# Side-chain substitutions in a minibinder against a Clostridium PDC sensor domain

This site asks a binder to cover exposed hydrophobic side chains while accommodating the charged groups and free backbone polar atoms among them. Burying the former is generally favorable, but burying the latter without a partner costs desolvation energy. The target is a PDC sensor domain-containing protein from Clostridium, possibly represented here by a single domain, and the binder is a 94-residue helical miniprotein. All structures and binding outcomes below are computed, not measured.

Target sequence: MATLKKIAENSSFITMDYAKATPVLLSEIKKYPYFELIALMQKDGLRKAITLDYSEDEVYVNFSHRPYFKEAISGKDFISEPYISVDTNSYCIAMSVPIKSETNQILGILMADLKL

Starting design: GRPLTRAERRRRRRLRREVYREGAGEPLRRLVDRWRREAEAYRRELRETYGITDEAEIDALAREYLEQRGFNFAEVRAFAVRLVELYEAAFARS

Modelled complex:
């Protein structure tokens, strides 16, 4: 959790921009390769960036129904029950944390999968 | 930019094996492997036989199915939390 919280502090995520966030996520997953993926999602659950080799359109999927989203968007650091990632078809645990503005407003979440 | 290279993915697999060994997770690994196979089979049945397309519904049904068969989601989650701690400790010392 501490690692994901540190990554989430990067100001590049505040604008929820695919092109700005993606290089940061790719750099971070190389530093911490035990993550299966890292993804950024905005306040309504729409994914804006992910470390997988997707076209921009493939990135934009809504995950508002996921417990890891619901918990993190409420301001909580969260570790999920085991689930199957639709992206990797792997059994994994999701870790999620809020992305906050300078004024402490929740703009979205950062999440990562750990493969079991 | 690209995600992890083939060599980096191989390193990740080795790291996971080492962390599982350190975490004394071998019995739980076998449980998770069986759970994965059973869940995949049931999810396929839901999609192909029953025509269910809503992923949230599939997730809920598969979870209920595995729970009825005795899989302990809380135990697996507790082990996963320990794995996170072991990974973070390993990288804090570098």
């Amino acid at each position: 959790m501490a690692t994901l919280k540190k990554i989430a502090e990067n100001s590049s995520f505040i604008t929820m921009d695919y092109a700005k966030a993606t290089p940061v996520l790719l750099s971070e997953i190389k530093k911490y390769p035990y993550f299966e993926l890292i993804a950024l999602m905005q306040k309504d659950g729409l994914r804006k960036a992910i470390t997988l080799d997707y076209s921009e359109d493939e990135v934009y999927v809504n995950f508002s129904h996921r417990p890891y989203f619901k918990e993190a968007i409420s301001g909580k650091d969260f570790i999920s029950e085991p689930y199957i990632s639709v992206d990797t078809n792997s059994y994994c645990i999701a870790m999620s944390v809020p992305i906050k503005s300078e004024t402490n407003q929740i703009l979205g979440i950062l999440m990562a999968d750990l493969k079991l | 930019g690209r995600p992890l290279t083939r060599a980096e993915r191989r390193r990740r697999r080795r790291l996971r094996r080492e962390v599982y060994r350190e975490g004394a997770g071998e019995p739980l690994r076998r449980l998770v492997d069986r759970w994965r196979r059973e869940a995949e089979a049931y999810r396929r049945e839901l999609r192909e036989t029953y025509g269910i397309t809503d992923e949230a519904e599939i997730d809920a049904l598969a979870r209920e199915y595995l729970e009825q068969r005795g899989f302990n989601f809380a135990e697996v989650r507790a082990f996963a939390v320990r794995l996170v701690e072991l990974y973070e400790a390993a990288f804090a010392r570098s």

Each candidate makes one substitution in the incumbent, the best design so far. Substitutions always refer to binder residues.

## L15F

Against the target, L15F makes for a binder of essentially unchanged predicted strength. In helix 1, L15 packs against target Y34, and phenylalanine extends that contact to P33. Elsewhere, binder R12 gains backbone hydrogen bonds while binder E8 loses its salt bridge to target K30, so the changes may offset one another. The incumbent stands.

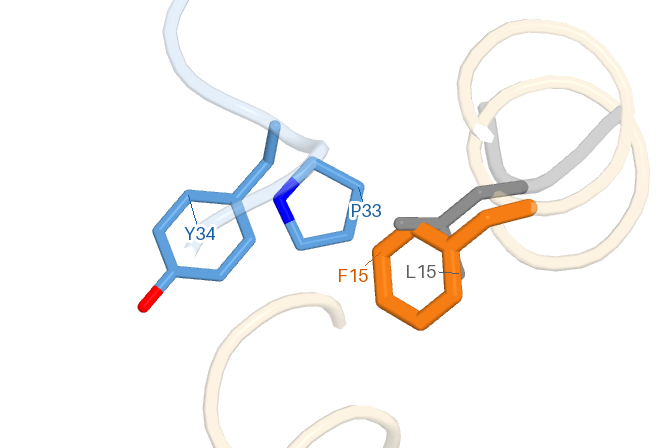
L15F beside target P33 and Y34, with the old side chain in gray, the new one in orange and target residues in blue. Each close-up shows one of several predicted models, with close polar atoms joined by dashes; a bond that most other predictions lack is treated as absent in the text.

## V84L

Compared with the incumbent, V84L is predicted to bind better. Valine in helix 4 rests on target M95, whereas the longer leucine reaches both M95 and M1. Flexible, nonpolar methionines accommodate an aliphatic partner well, and the added burial plausibly outweighs the packing lost at binder L15 and L83. L84 is carried forward.

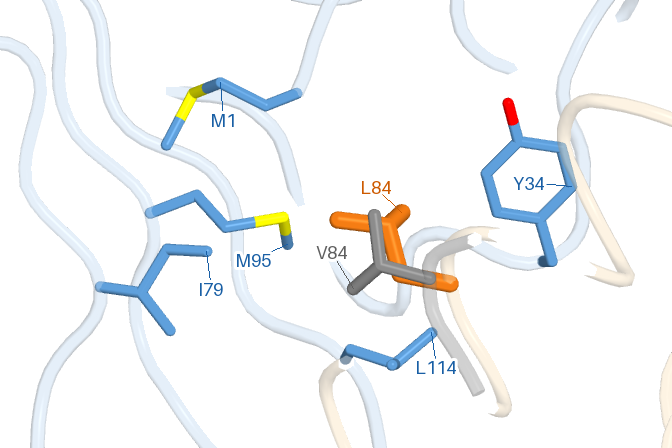
V84L with target M1, Y34, I79, M95 and L114.

## R2I

R2I is probably neutral for predicted binding. Arginine in the N-terminal loop only grazes target D53, and isoleucine is similarly marginal beside target L26 and K30. Neither engages the surface enough for its chemistry to matter much, it seems, and R2 stays.

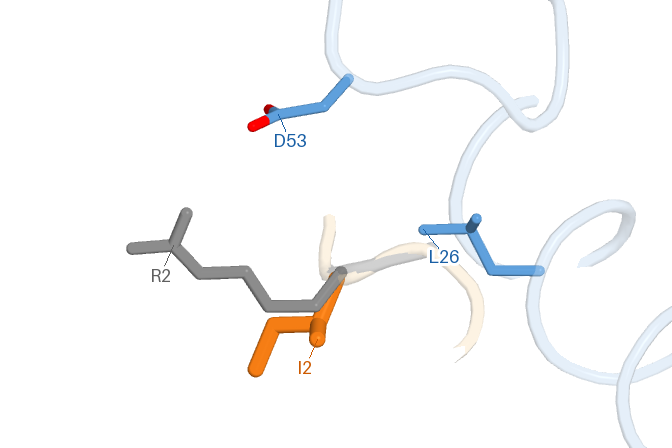
R2I with target L26 and D53.

## R77F

R77F makes for a weaker predicted binder. R77, in helix 4, lies against target I79 and S80 and hydrogen-bonds to the I79 backbone. Phenylalanine preserves the packing but has no side-chain donor, and binder V81 also loses contact with I79. This target loop appears to need a polar partner as well as cover, and R77 is retained.

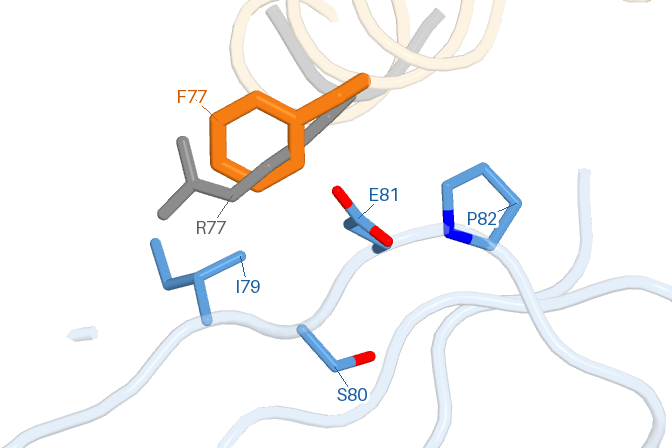
R77F with target I79, S80, E81 and P82.

## R36W

Relative to the incumbent, R36W gives equivalent predicted binding. Arginine in helix 2 packs on target Y91. Tryptophan adds I84, N89 and S90, with a hydrogen bond to the N89 backbone. Binder E88 and F91 lose some packing, which may explain why the broader footprint brings no net gain. R36 stays.

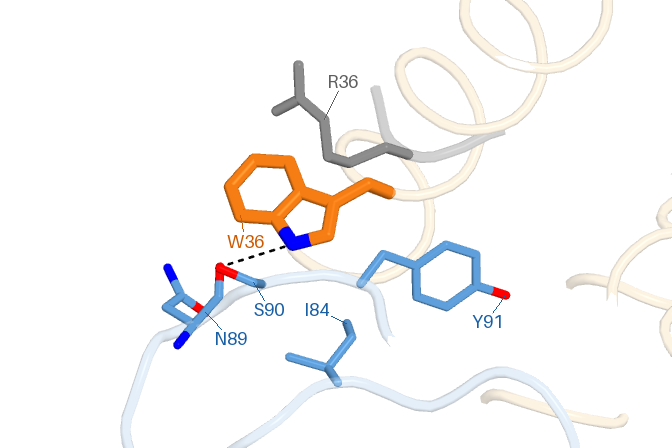
R36W with target I84, N89, S90 and Y91.

## L15M

L15M is likely to leave modelled affinity unchanged. L15 now only brushes target Y34, and methionine makes no persistent contact. Together with the phenylalanine result, this suggests a peripheral position that tolerates various large nonpolar residues. Leucine remains.

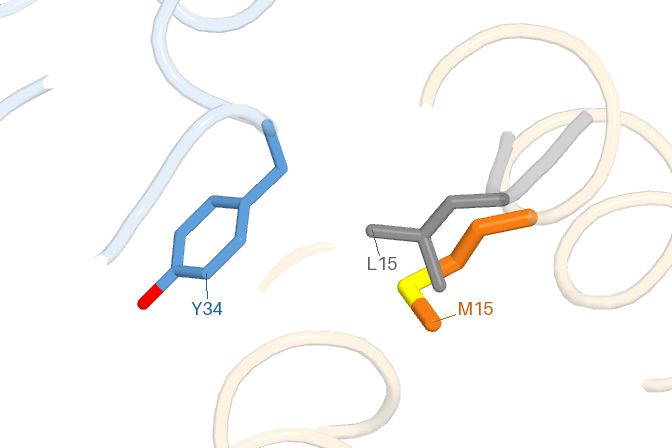
L15M with target Y34.

## L84A

L84A yields a poorer predicted binder. Leucine's packing on target M1 and M95 gives way to glancing contact with M95 and L114, and binder E88 no longer packs on M1. Since leucine outperforms both valine and alanine, this hydrophobic patch probably requires reach. L84 is kept.

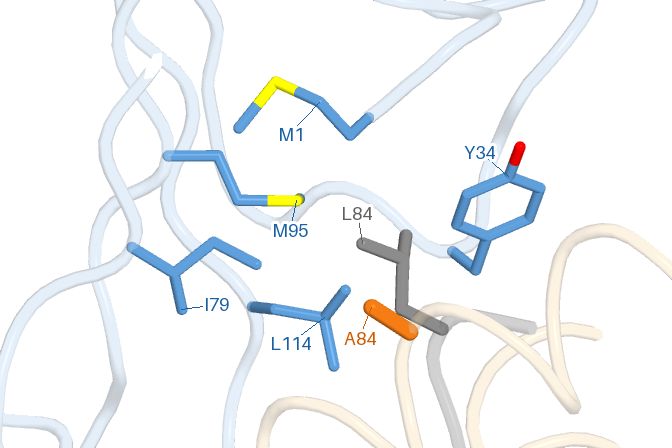
L84A with target M1, Y34, I79, M95 and L114.

## A56E

Set against the incumbent, A56E is predicted to bind far better. Alanine in helix 3 has no stable target contact in the incumbent. Glutamate packs against target H65 and R66, hydrogen-bonding to the histidine and forming a salt bridge with the arginine. A carboxylate is a natural complement to this basic loop.

The pose also shifts. Binder R12 now packs on target K31 and hydrogen-bonds to its backbone, binder R16 meets target P33, and the salt bridge from binder E8 to target K30 is lost. The gain may reflect both the local pairing and this new seating of helix 1. E56 joins L84 in the incumbent.

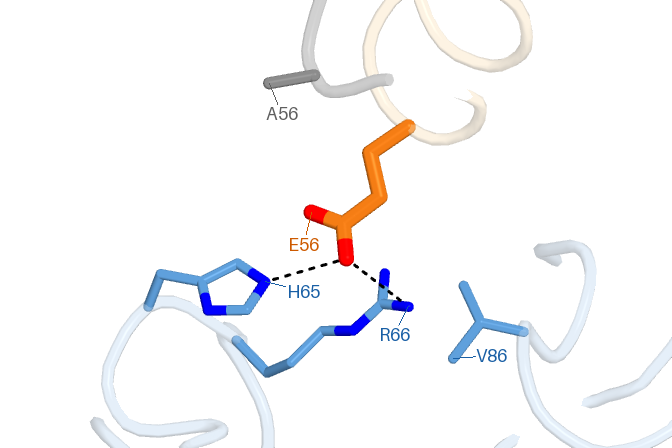
A56E with target H65, R66 and V86.

## A80G

A80G probably weakens the modelled interaction. The alanine methyl in helix 4 packs on target I93, whereas glycine merely skims I93, L114 and L116. The pose moves, and helix 1 loses its new contacts with target K31 and P33. Lost packing and glycine's low helix propensity could both contribute. A80 stays.

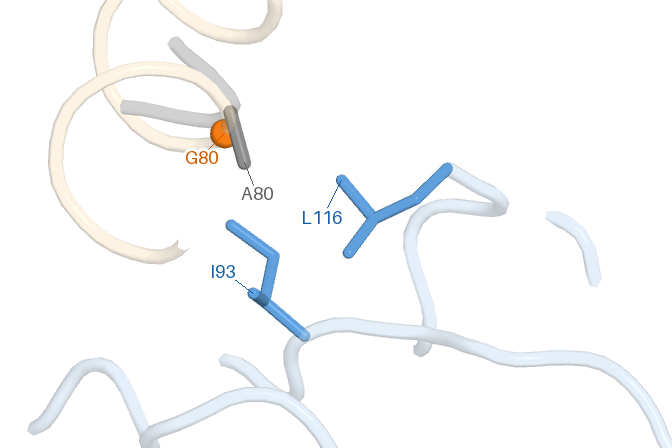
A80G with target I93 and L116.

## V76I

V76I makes for a much weaker predicted binder. Both side chains pack on target P82 from helix 4, so the local contacts do not explain the loss. The pose shifts, again separating binder R12 from target K31 and binder R16 from target P33. There may be too little room for an extra carbon. V76 is retained.

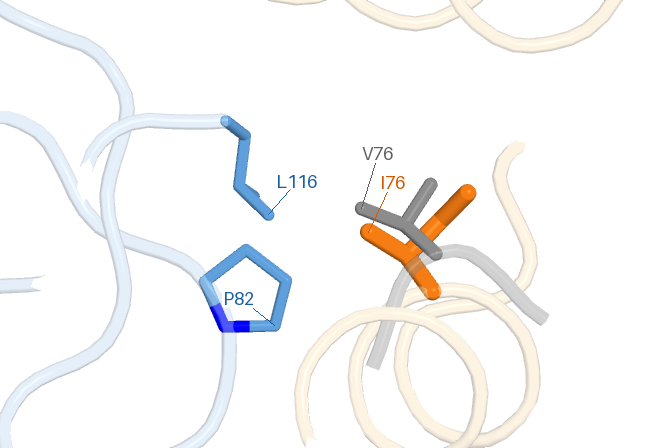
V76I with target P82 and L116.

## F73M

By comparison with the incumbent, F73M is predicted to be far worse. Methionine preserves this helix 4 position's contact with target P82, yet the binder moves and gives up the same helix 1 contacts. A flat aromatic ring may seat the proline more precisely than a flexible chain does, although the contacts alone cannot establish this. F73 stays.

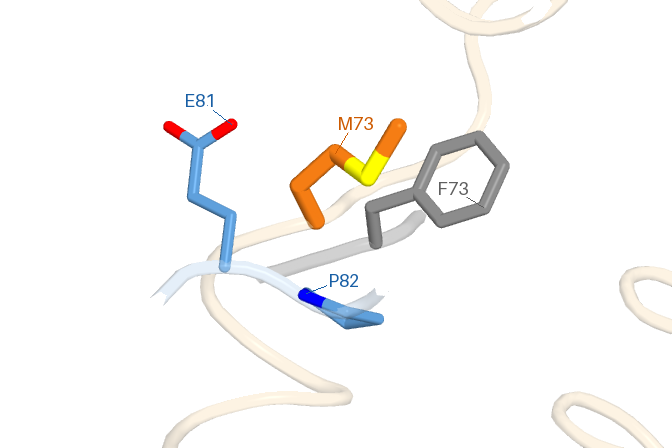
F73M with target E81 and P82.

## R43K

R43K probably causes a large loss of predicted affinity. Arginine in helix 2 makes only slight contact with target I84. In the shifted pose, lysine lies near the like charge of target R66, and the helix 1 contacts with K31 and P33 again disappear. Repulsion may contribute, but both residues are cationic, so charge alone is an incomplete explanation. R43 is kept.

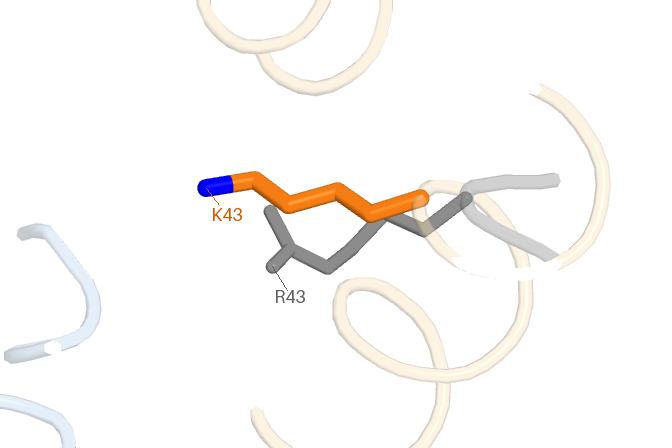
R43K with the old binder laid onto the new pose, where no target residue is close enough to be drawn.

## E56P

E56P produces a far weaker binder in the predictions. Proline forfeits the hydrogen bond to target H65 and the salt bridge to R66, and the pose shifts, restoring several earlier helix 1 contacts. Proline may also distort helix 3, but alanine's similarly poor showing points to the missing glutamate interactions. E56 remains.

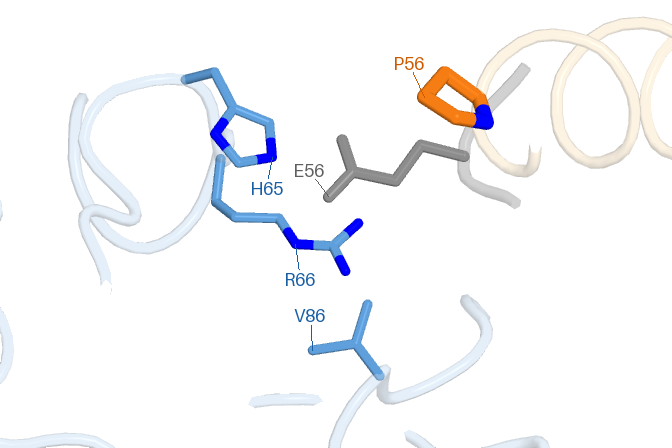
E56P with target H65, R66 and V86.

## F91E

Measured against the incumbent's prediction, F91E comes out worse. Phenylalanine near the end of helix 4 covers target Y32, P33 and Y34, while glutamate retains only Y32, and the pose shifts. A carboxylate is presumably a poor substitute on a surface made of tyrosine and proline rings. F91 stays.

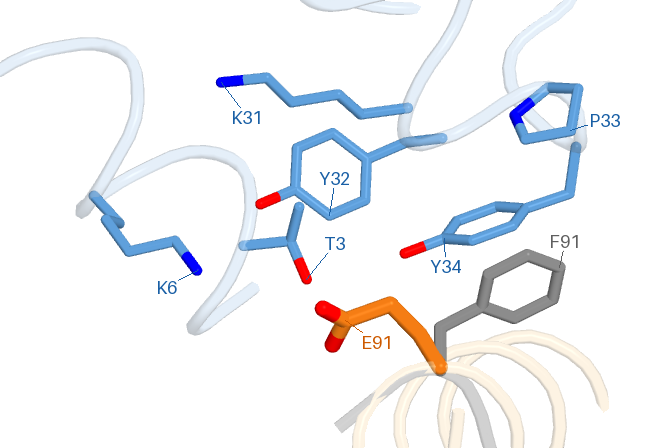
F91E with target T3, K6, K31, Y32, P33 and Y34.

## D59N

D59N probably improves modelled binding. In the incumbent, this helix 3 aspartate scarcely reaches target I84. Asparagine packs against I84 and hydrogen-bonds to its backbone, plausibly because a neutral amide can donate a hydrogen bond and is cheaper to bury. Nearby, binder A39 gains packing on target Y91 and binder R43 gains hydrogen bonds to N89 and Y91, although some packing is lost elsewhere. N59 is carried forward.

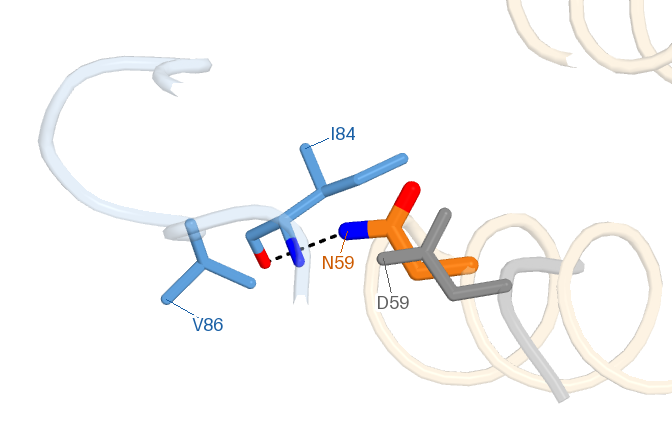
D59N with target I84 and V86.

## E40N

E40N makes for a markedly poorer predicted binder. Glutamate in helix 2 hydrogen-bonds to target Y91, whereas the shorter, neutral asparagine has no lasting contact. Binder L4 and R12 also lose interactions with target K31. The tyrosine hydroxyl likely needs glutamate's reach, its charge or both. E40 is retained.

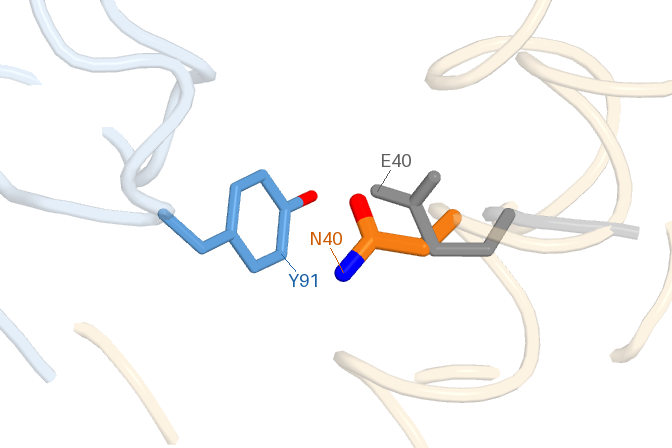
E40N with target Y91.

## Final design: V84L, A56E and D59N

The best design carries these three substitutions. It is predicted to bind far better than the starting design, and its interface is modelled with confidence.

Final sequence: GRPLTRAERRRRRRLRREVYREGAGEPLRRLVDRWRREAEAYRRELRETYGITDEEEINALAREYLEQRGFNFAEVRAFAVRLLELYEAAFARS

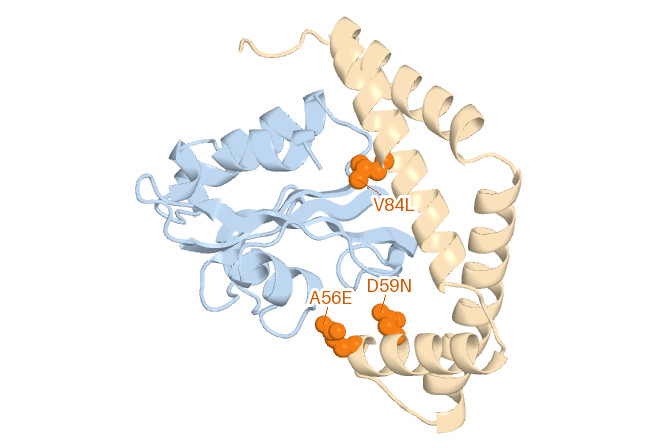
The final complex, with the target in pale blue, the binder in pale orange and side chains that differ from the start as orange spheres.

## What the predictions favor

The predictions favor closely fitted nonpolar side chains along binder helix 4: F73 and V76 on target P82, a methyl at 80 against I93, leucine at 84 on M95, and an aromatic ring at 91 over P33 and Y34.

Around this stripe they favor specific polar partners. These are glutamate at binder position 56 for target H65 and R66, a neutral amide at 59 for the I84 backbone, and arginine at 77 for the I79 backbone. Binder E40 and R43 together serve target Y91. The best-ranked poses also place binder R12 against target K31 and binder R16 against P33.

The changes to avoid are shrinking the packing residues at 80 and 84, putting an acid at 91, and removing the hydrogen-bonding reach of 40, 56 or 77. Even conservative exchanges at 43, 73 and 76 carry large predicted penalties. Positions 2, 15 and 36 tolerate the substitutions tried, but extra contact there brings no predicted benefit.